The starting design is a 121-residue nanobody (VHH) directed at a TRASH domain-containing protein from the Parcubacteria group. Nothing here is measured: all structures and effects on binding are predicted.

Target sequence: MSINLKGFLKKAGMHIEPEKKALDVICGMELDPAQVKFHVEHKNEVYYFCSLTCKNHFINNPEKYIG

Starting design: QVQLVESGGGLVQAGGSLRLSCAASGFTSSSRVTRWYRQAPGKEREWVAAIPWAGGTEYYADSVKGRFTISRDNAKNTVYLQMNSLKPEDTAVYYCNVATFRNGLIVTKYWGQGTQVTVSA

The predicted pose of the binder on its target:
């Protein structure tokens, strides 16, 4: 059984909102990686997207957007 | 060391055009996205447009599609916002923003000082 440290800190009344925001590299939108439904792994890195449309643009040509 | 300098704002009549510039210096990585935001008096700041530095397609808020064009000149390390068919509701301070990323997450955000755009009826 693993302990969810983030959930534990939240229950203790601590503010656990670090500035870890995902960037949709297609449209430039900032996203919460804990709540984002669309993502893909590319070359051992995870990328997050606001929509299926943005995810599909990335999948079609990932190097175009990340260099 | 990283600097963003906006220019090109001013007063223009409705229907007119302006071209904003965001000159960047001090960046060492192409893993970044340049964005334009604007903030009108009494309103929250809103996203306007974005362009990835390494390549890719430009994206726009619905309120400016067809009227605004974002572009870049990599040799000058500059991103532009061409604003055509301006309306009084486009009046705002326009901010250039660059977000750097790694592993899909924002590492650092940089903001320019803003440039005032005023569109008179």
């Amino acid at each position: 059984m693993s302990i969810n440290l983030k959930g534990f800190l939240k229950k203790a009344g601590m503010h656990i909102e670090p500035e870890k925001k995902a960037l949709d590299v297609i449209c430039g939108m900032e996203l919460d990686p804990a709540q984002v439904k669309f993502h893909v792994e590319h070359k051992n890195e995870v990328y997050y997207f606001c929509s299926l449309t943005c995810k599909n643009h990335f999948i079609n040509n990932p190097e175009k957007y990340i260099g | 060391q990283v600097q963003l300098v906006e220019s090109g704002g001013g007063l223009v009549q409705a229907g007119g055009s302006l071209r904003l510039s965001c000159a960047a210096s001090g960046f060492t990585s192409s893993s970044r996205v340049t964005r334009w935001y604007r903030q009108a008096p009494g309103k929250e700041r809103e996203w306007v447009a974005a362009i990835p530095w390494a390549g890719g397609t430009e994206y726009y808020a619905d309120s400016v599609k067809g009227r605004f064009t974002i572009s870049r000149d990599n040799a000058k390390n500059t991103v532009y916002l061409q604003m055509n068919s301006l309306k009084p509701e486009d009046t705002a301070v326009y901010y250039c923003n660059v977000a750097t990323f790694r592993n899909g997450l924002i590492v650092t955000k940089y903001w320019g000082q803003g440039t005032q755009v005023t569109v008179s009826a």

Numbering runs sequentially along each chain, not by an antibody scheme. CDR3 forms backbone hydrogen bonds with target K21, L23 and V46, and sets F101 against target L23, V25, Y47 and I66. CDR2 lies along target I26, C27, K64 and Y65. Binder R35 and K109 both form salt bridges with target E30.

## Trial 1: G56Y and G104S

Judged against the starting design, the G56Y/G104S variant's predicted hold on the target is far looser. Binder G56 only grazes target K64 and Y65, whereas G104 makes backbone hydrogen bonds with target L23 and V46. The variant has no reliable pose, and either glycine replacement could be responsible.

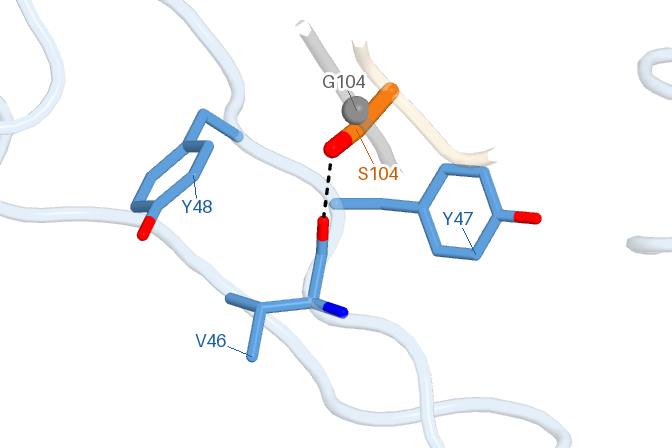
G104S near target V46, Y47 and Y48, with the old side chain gray, the new one orange and target residues blue. Throughout, dashed lines are the polar contacts of just the one model drawn; a bond that most other predictions lack is treated as absent in the text.

## Trial 2: G104V

The binder with G104V is a far weaker predicted hit than the current lead, still the starting design. This edit alone leaves no dependable pose. Glycine probably lets the loop approach target L23 and V46 closely enough to bond, using space or backbone angles unavailable to valine.

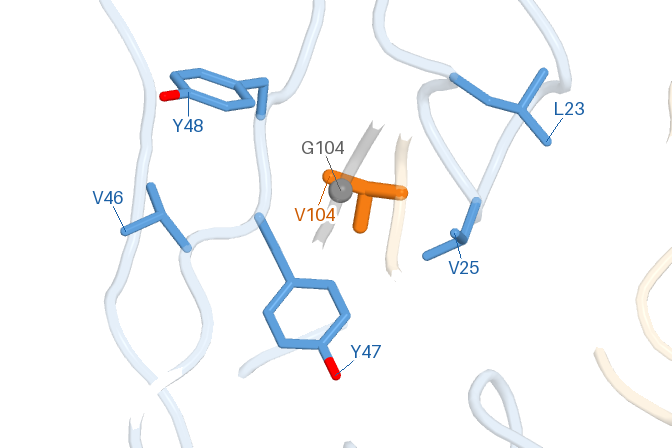
G104V with target L23, V25, V46, Y47 and Y48.

## Trial 3: T57D

T57D appears inconsequential for predicted binding and is not retained. Threonine skims target I26 and Y65, and aspartate adds only a glancing contact with target K64. The new negative charge forms no salt bridge, which may explain the indifference.

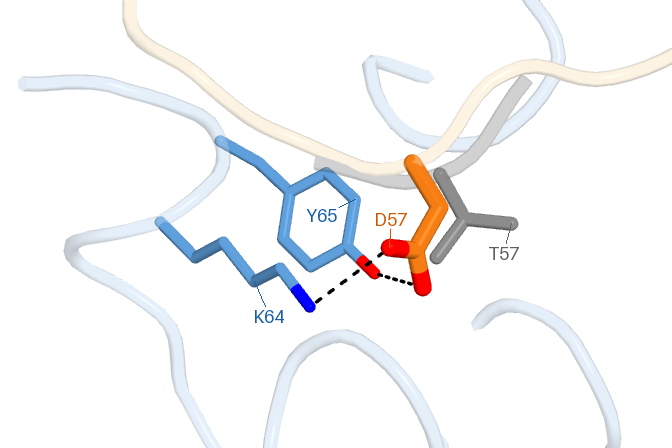
T57D beside target K64 and Y65.

## Trial 4: N103L

Against the current lead, the N103L variant's modelled hold is far looser. Binder N103 rests against target E45 and hydrogen-bonds to it through its own backbone, while also bonding to the backbone of target V46. With leucine, no pose is trustworthy. A branched, nonpolar side chain may fit this polar spot poorly.

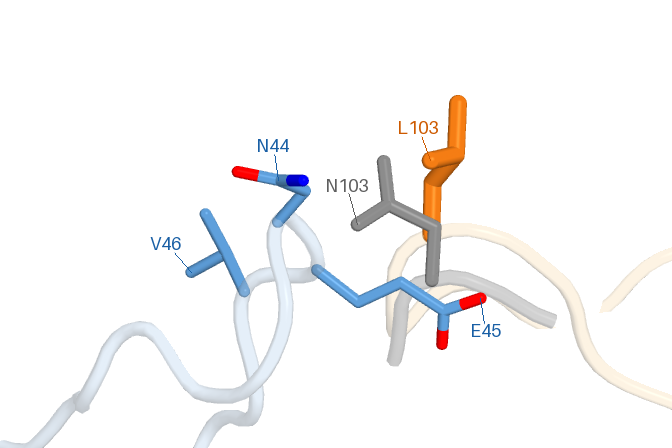
N103L near target N44, E45 and V46.

## Trial 5: I106V

I106V gives a predicted hit comparable to the current lead and is set aside. Valine keeps the backbone hydrogen bond with target K21 and the packing against K21, L23 and E30, although binder L105 loses touch with target P33. Isoleucine's extra carbon seems dispensable.

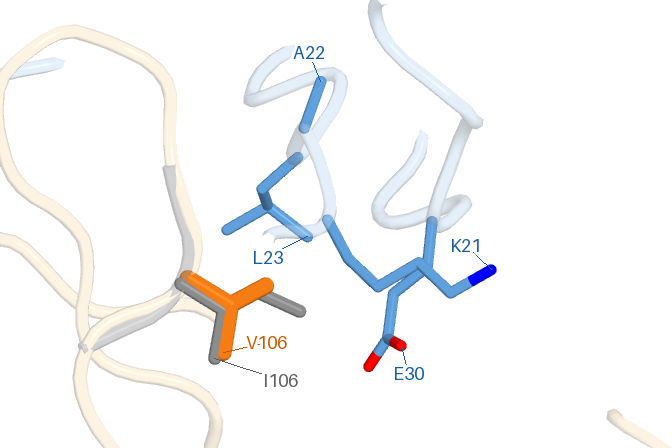
I106V with target K21, A22, L23 and E30, the old binder overlaid on the new pose.

## Trial 6: Y59M

Y59M appears to leave predicted binding about the same, so tyrosine stays. Methionine still meets target C27 but gives up the contact with target I26 and the hydrogen bond to target H57. Those interactions apparently contribute little.

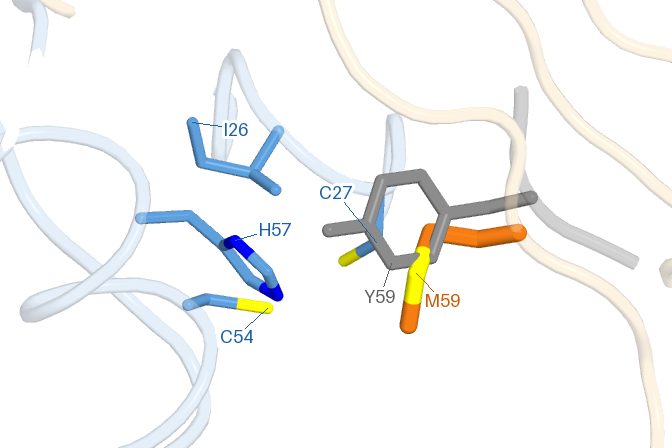
Y59M near target I26, C27, C54 and H57.

## Trial 7: V33F, A54I and L105Y

With V33F, A54I and L105Y, the computed hold is looser than the current lead's. In the lead, V33 lies against target L23 and V25, A54 against Y65, and L105 against A22 and P33. All three side chains grow, so crowding is plausible, but the variant's pose is too uncertain to locate it.

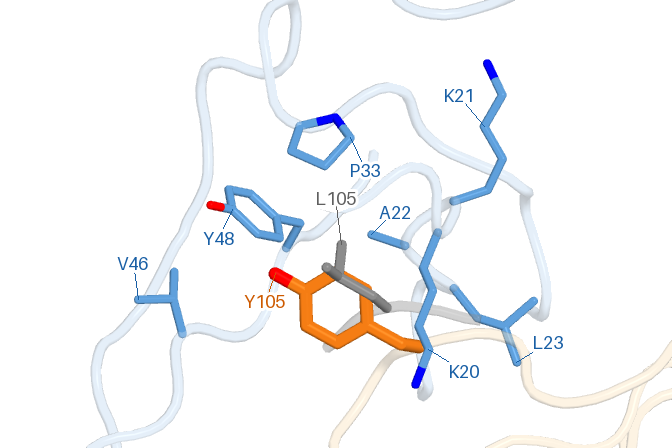
L105Y among target K20, K21, A22, L23, P33, V46 and Y48.

## Trial 8: T57S and N103G

The binder with T57S and N103G is a stronger predicted hit and becomes the current lead. Serine brushes target I26 and Y65 as threonine did. Glycine gives up asparagine's hydrogen bonds, leaving light contact with target V25, E45, V46 and Y47, while binder L105 gains target Y48. A more flexible CDR3 may settle better, though neither edit is tested alone.

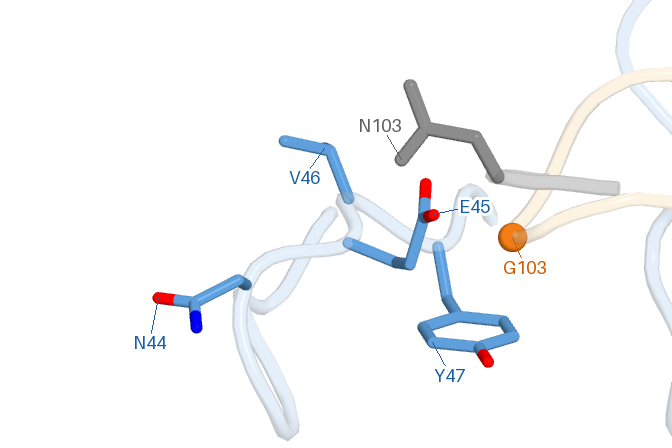
N103G beside target N44, E45, V46 and Y47.

## Trial 9: G55L, S57K and R102L

Together, G55L, S57K and R102L appear detrimental to predicted binding. Binder position 55 keeps its backbone hydrogen bond with target K64. Position 57 stays at the fringe of target I26 and Y65, and 102 at the fringe of target E45. These unchanged contacts do not explain the decline.

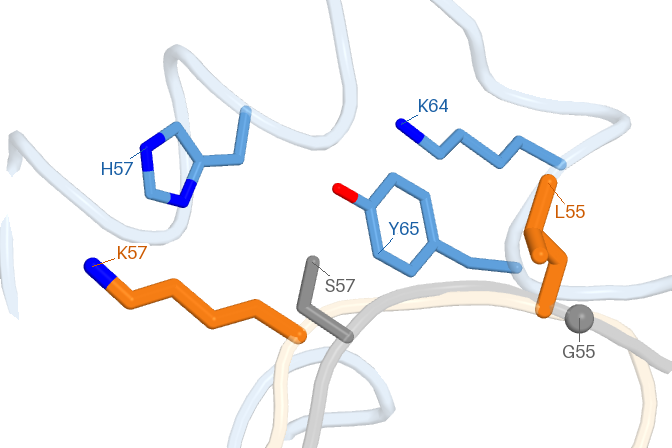
G55L and S57K near target H57, K64 and Y65.

## Trial 10: S57L, G103K and L105Y

Relative to the current lead, the S57L/G103K/L105Y variant's expected hold is looser. Locally, contacts increase: L57 meets target H57 and Y65, K103 forms a salt bridge with target E45, and Y105 adds target K20 to A22 and Y48. Binder V33 and A54 also gain target G28 and K64, respectively.

However, the backbone hydrogen bonds from binder G55 to target K64 and from G104 to target V46 disappear, as does the packing of I106 against target K21. The larger side chains may displace the loops, costing more than they add.

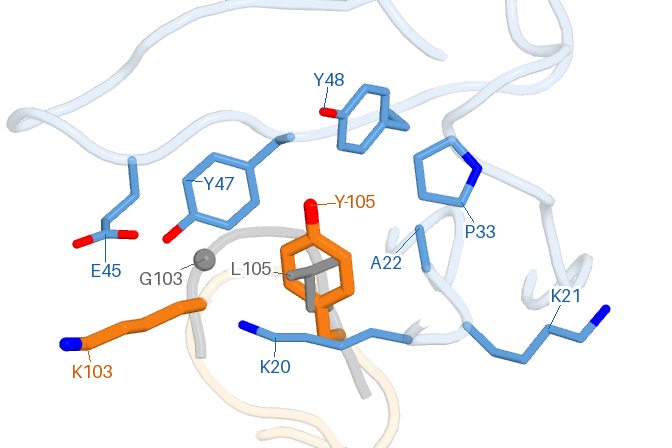
L105Y and G103K with target K20, K21, A22, P33, E45, Y47 and Y48.

## Trial 11: A50F

A50F yields a stronger predicted hit than the current lead and is carried forward. Alanine in CDR2 scarcely reaches target C27 and G28, whereas phenylalanine covers I26, C27 and G28. The ring probably fills empty space over this loop, outweighing the packing lost between binder R35 and target G28 and between binder A99 and target L23.

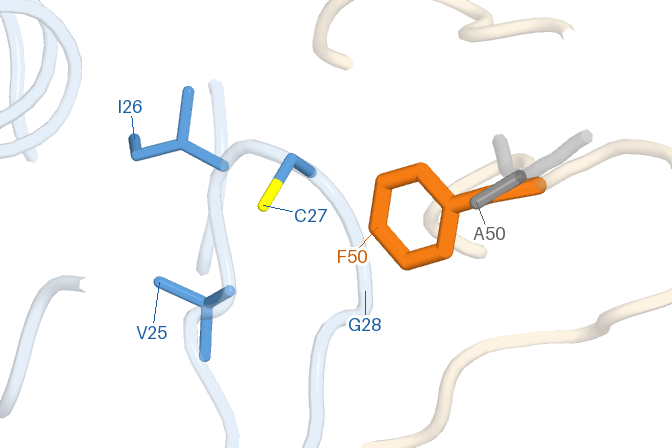
A50F against target V25, I26, C27 and G28.

## Trial 12: P52N

P52N appears beneficial to predicted binding and joins the current lead. Proline, which cannot donate a hydrogen bond, sits only loosely by target V25 and Y65 at this stage. Asparagine bonds to the backbone of both and nestles against Y65. Binder A54 also gains contact with Y65, and S57 bonds to the backbone of target I26. Satisfying these backbone groups likely seats CDR2 more securely.

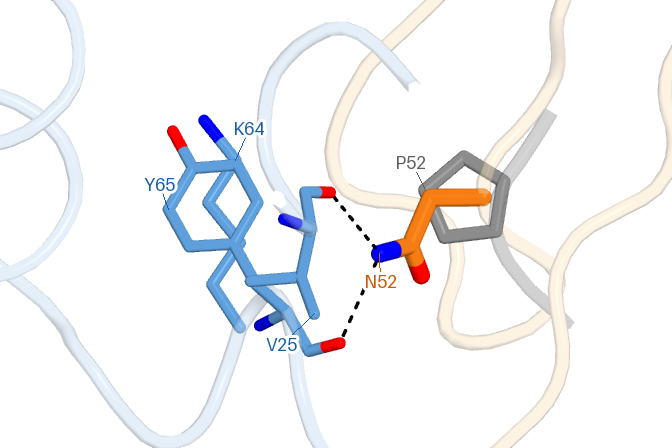
P52N with target V25, K64 and Y65.

## Trial 13: F50G

Judged against the current lead, the F50G variant's modelled hold is looser. Coverage of target I26, C27 and G28 shrinks to a faint touch on C27. Binder V33 gains target V25 and G28, and R35 regains G28, but the S57 bond to target I26 is lost, along with A54's contact with Y65 and L105's with P33. The ring may therefore help position the binder as well as fill space.

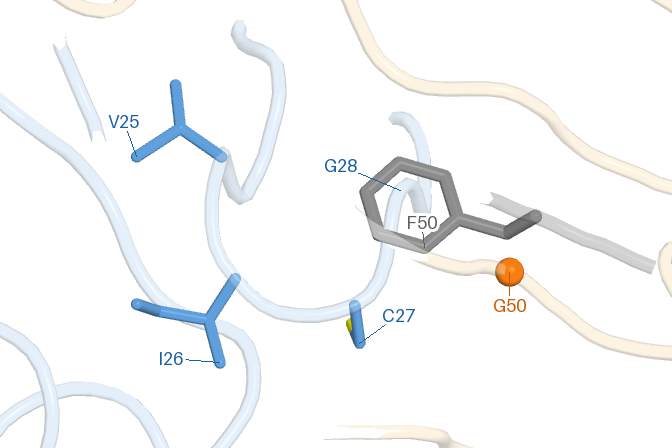
F50G near target V25, I26, C27 and G28.

## Trial 14: S31N, R35K and A54V

The binder with S31N, R35K and A54V is a stronger predicted hit and replaces the current lead. In CDR1, the hydrogen bond from position 31 shifts from the backbone of target I66 to that of G67. K35 preserves arginine's salt bridge with target E30 and its bond to the G28 backbone, but leans on G28 instead of E30. V54 extends alanine's contact with target Y65 to K64 and I66. This broader packing may help, although the three contributions cannot be separated.

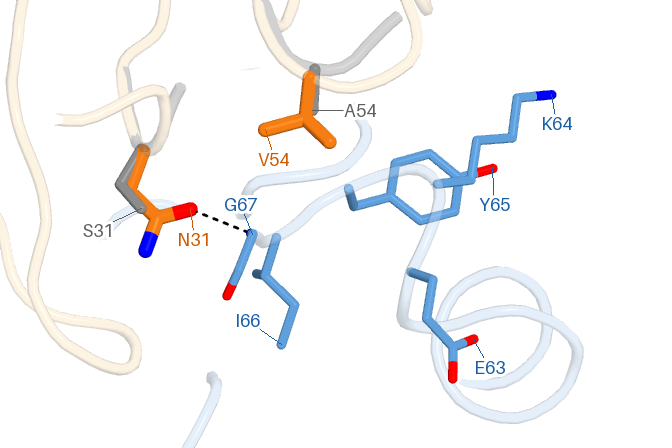
A54V and S31N along target E63, K64, Y65, I66 and G67.

## Trial 15: G104L

G104L appears severely detrimental to predicted binding. In place of glycine's backbone bonds with target L23 and V46, there is no credible pose. As with valine, and consistent with the serine-containing variant, a side chain seems not to fit here.

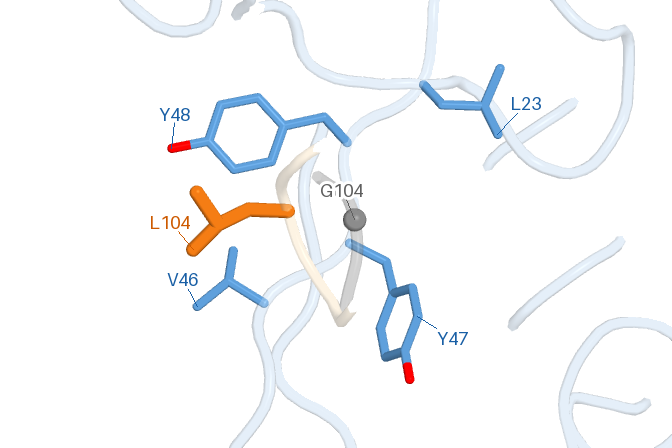
G104L near target L23, V46, Y47 and Y48.

## Trial 16: F50S, G103Y and L105P

With F50S, G103Y and L105P, the predicted hold is far looser than the current lead's, and no pose can be relied on. Serine removes the ring covering target I26, C27 and G28. Tyrosine adds bulk where glycine skirted target E45, V46 and Y47. Proline replaces the leucine touching target A22, P33 and Y48, and restricts the backbone next to G104. Any of these could contribute.

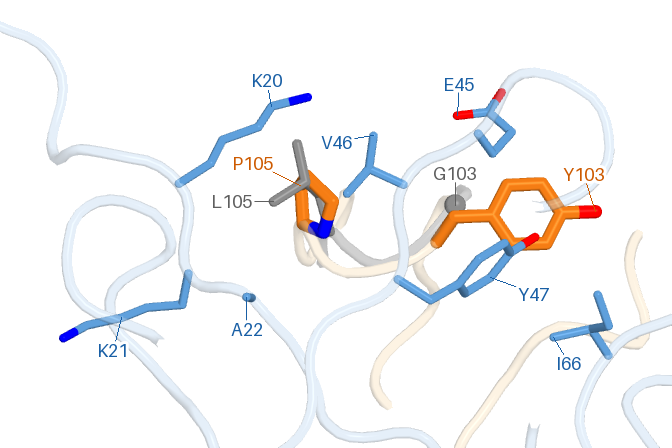
L105P and G103Y with target K20, K21, A22, E45, V46, Y47 and I66, the variant overlaid on the earlier design's pose.

## The resulting design and the target's preferences

The best design is that of trial 14, carrying S31N, R35K, A50F, P52N, A54V, T57S and N103G. It is predicted to bind far better than the starting design, with a confidently modelled interface.

Final sequence: QVQLVESGGGLVQAGGSLRLSCAASGFTSSNRVTKWYRQAPGKEREWVAFINWVGGSEYYADSVKGRFTISRDNAKNTVYLQMNSLKPEDTAVYYCNVATFRGGLIVTKYWGQGTQVTVSA

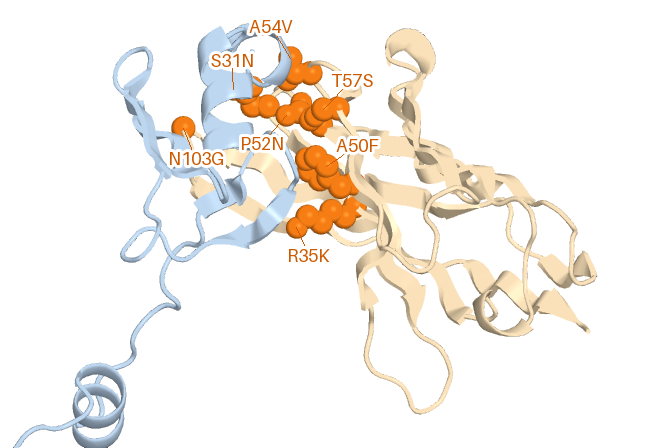
The final complex, with the target pale blue, the binder pale orange and side chains that differ from the start as orange spheres.

The predictions favor a CDR3 that lies close to the target backbone, with glycine at 104 bonding to target L23 and V46, and isoleucine or valine at 106 bonding to K21. Binder F101 and L105 supply hydrophobic packing, though F101 is never varied. In CDR2, the clearest preferences are phenylalanine at 50, covering target I26 to G28, and asparagine at 52, bonding to the backbone of target V25 and Y65.

Positive charges at binder 35 and 109 pair with target E30 in both the starting and final designs. N31, K35, V54, S57 and G103 are supported only as parts of combinations, while 59 tolerates methionine. The predictions argue against any side chain tried at 104, bulk at 103, a small residue at 50, and added side-chain contacts that come at the expense of backbone hydrogen bonds.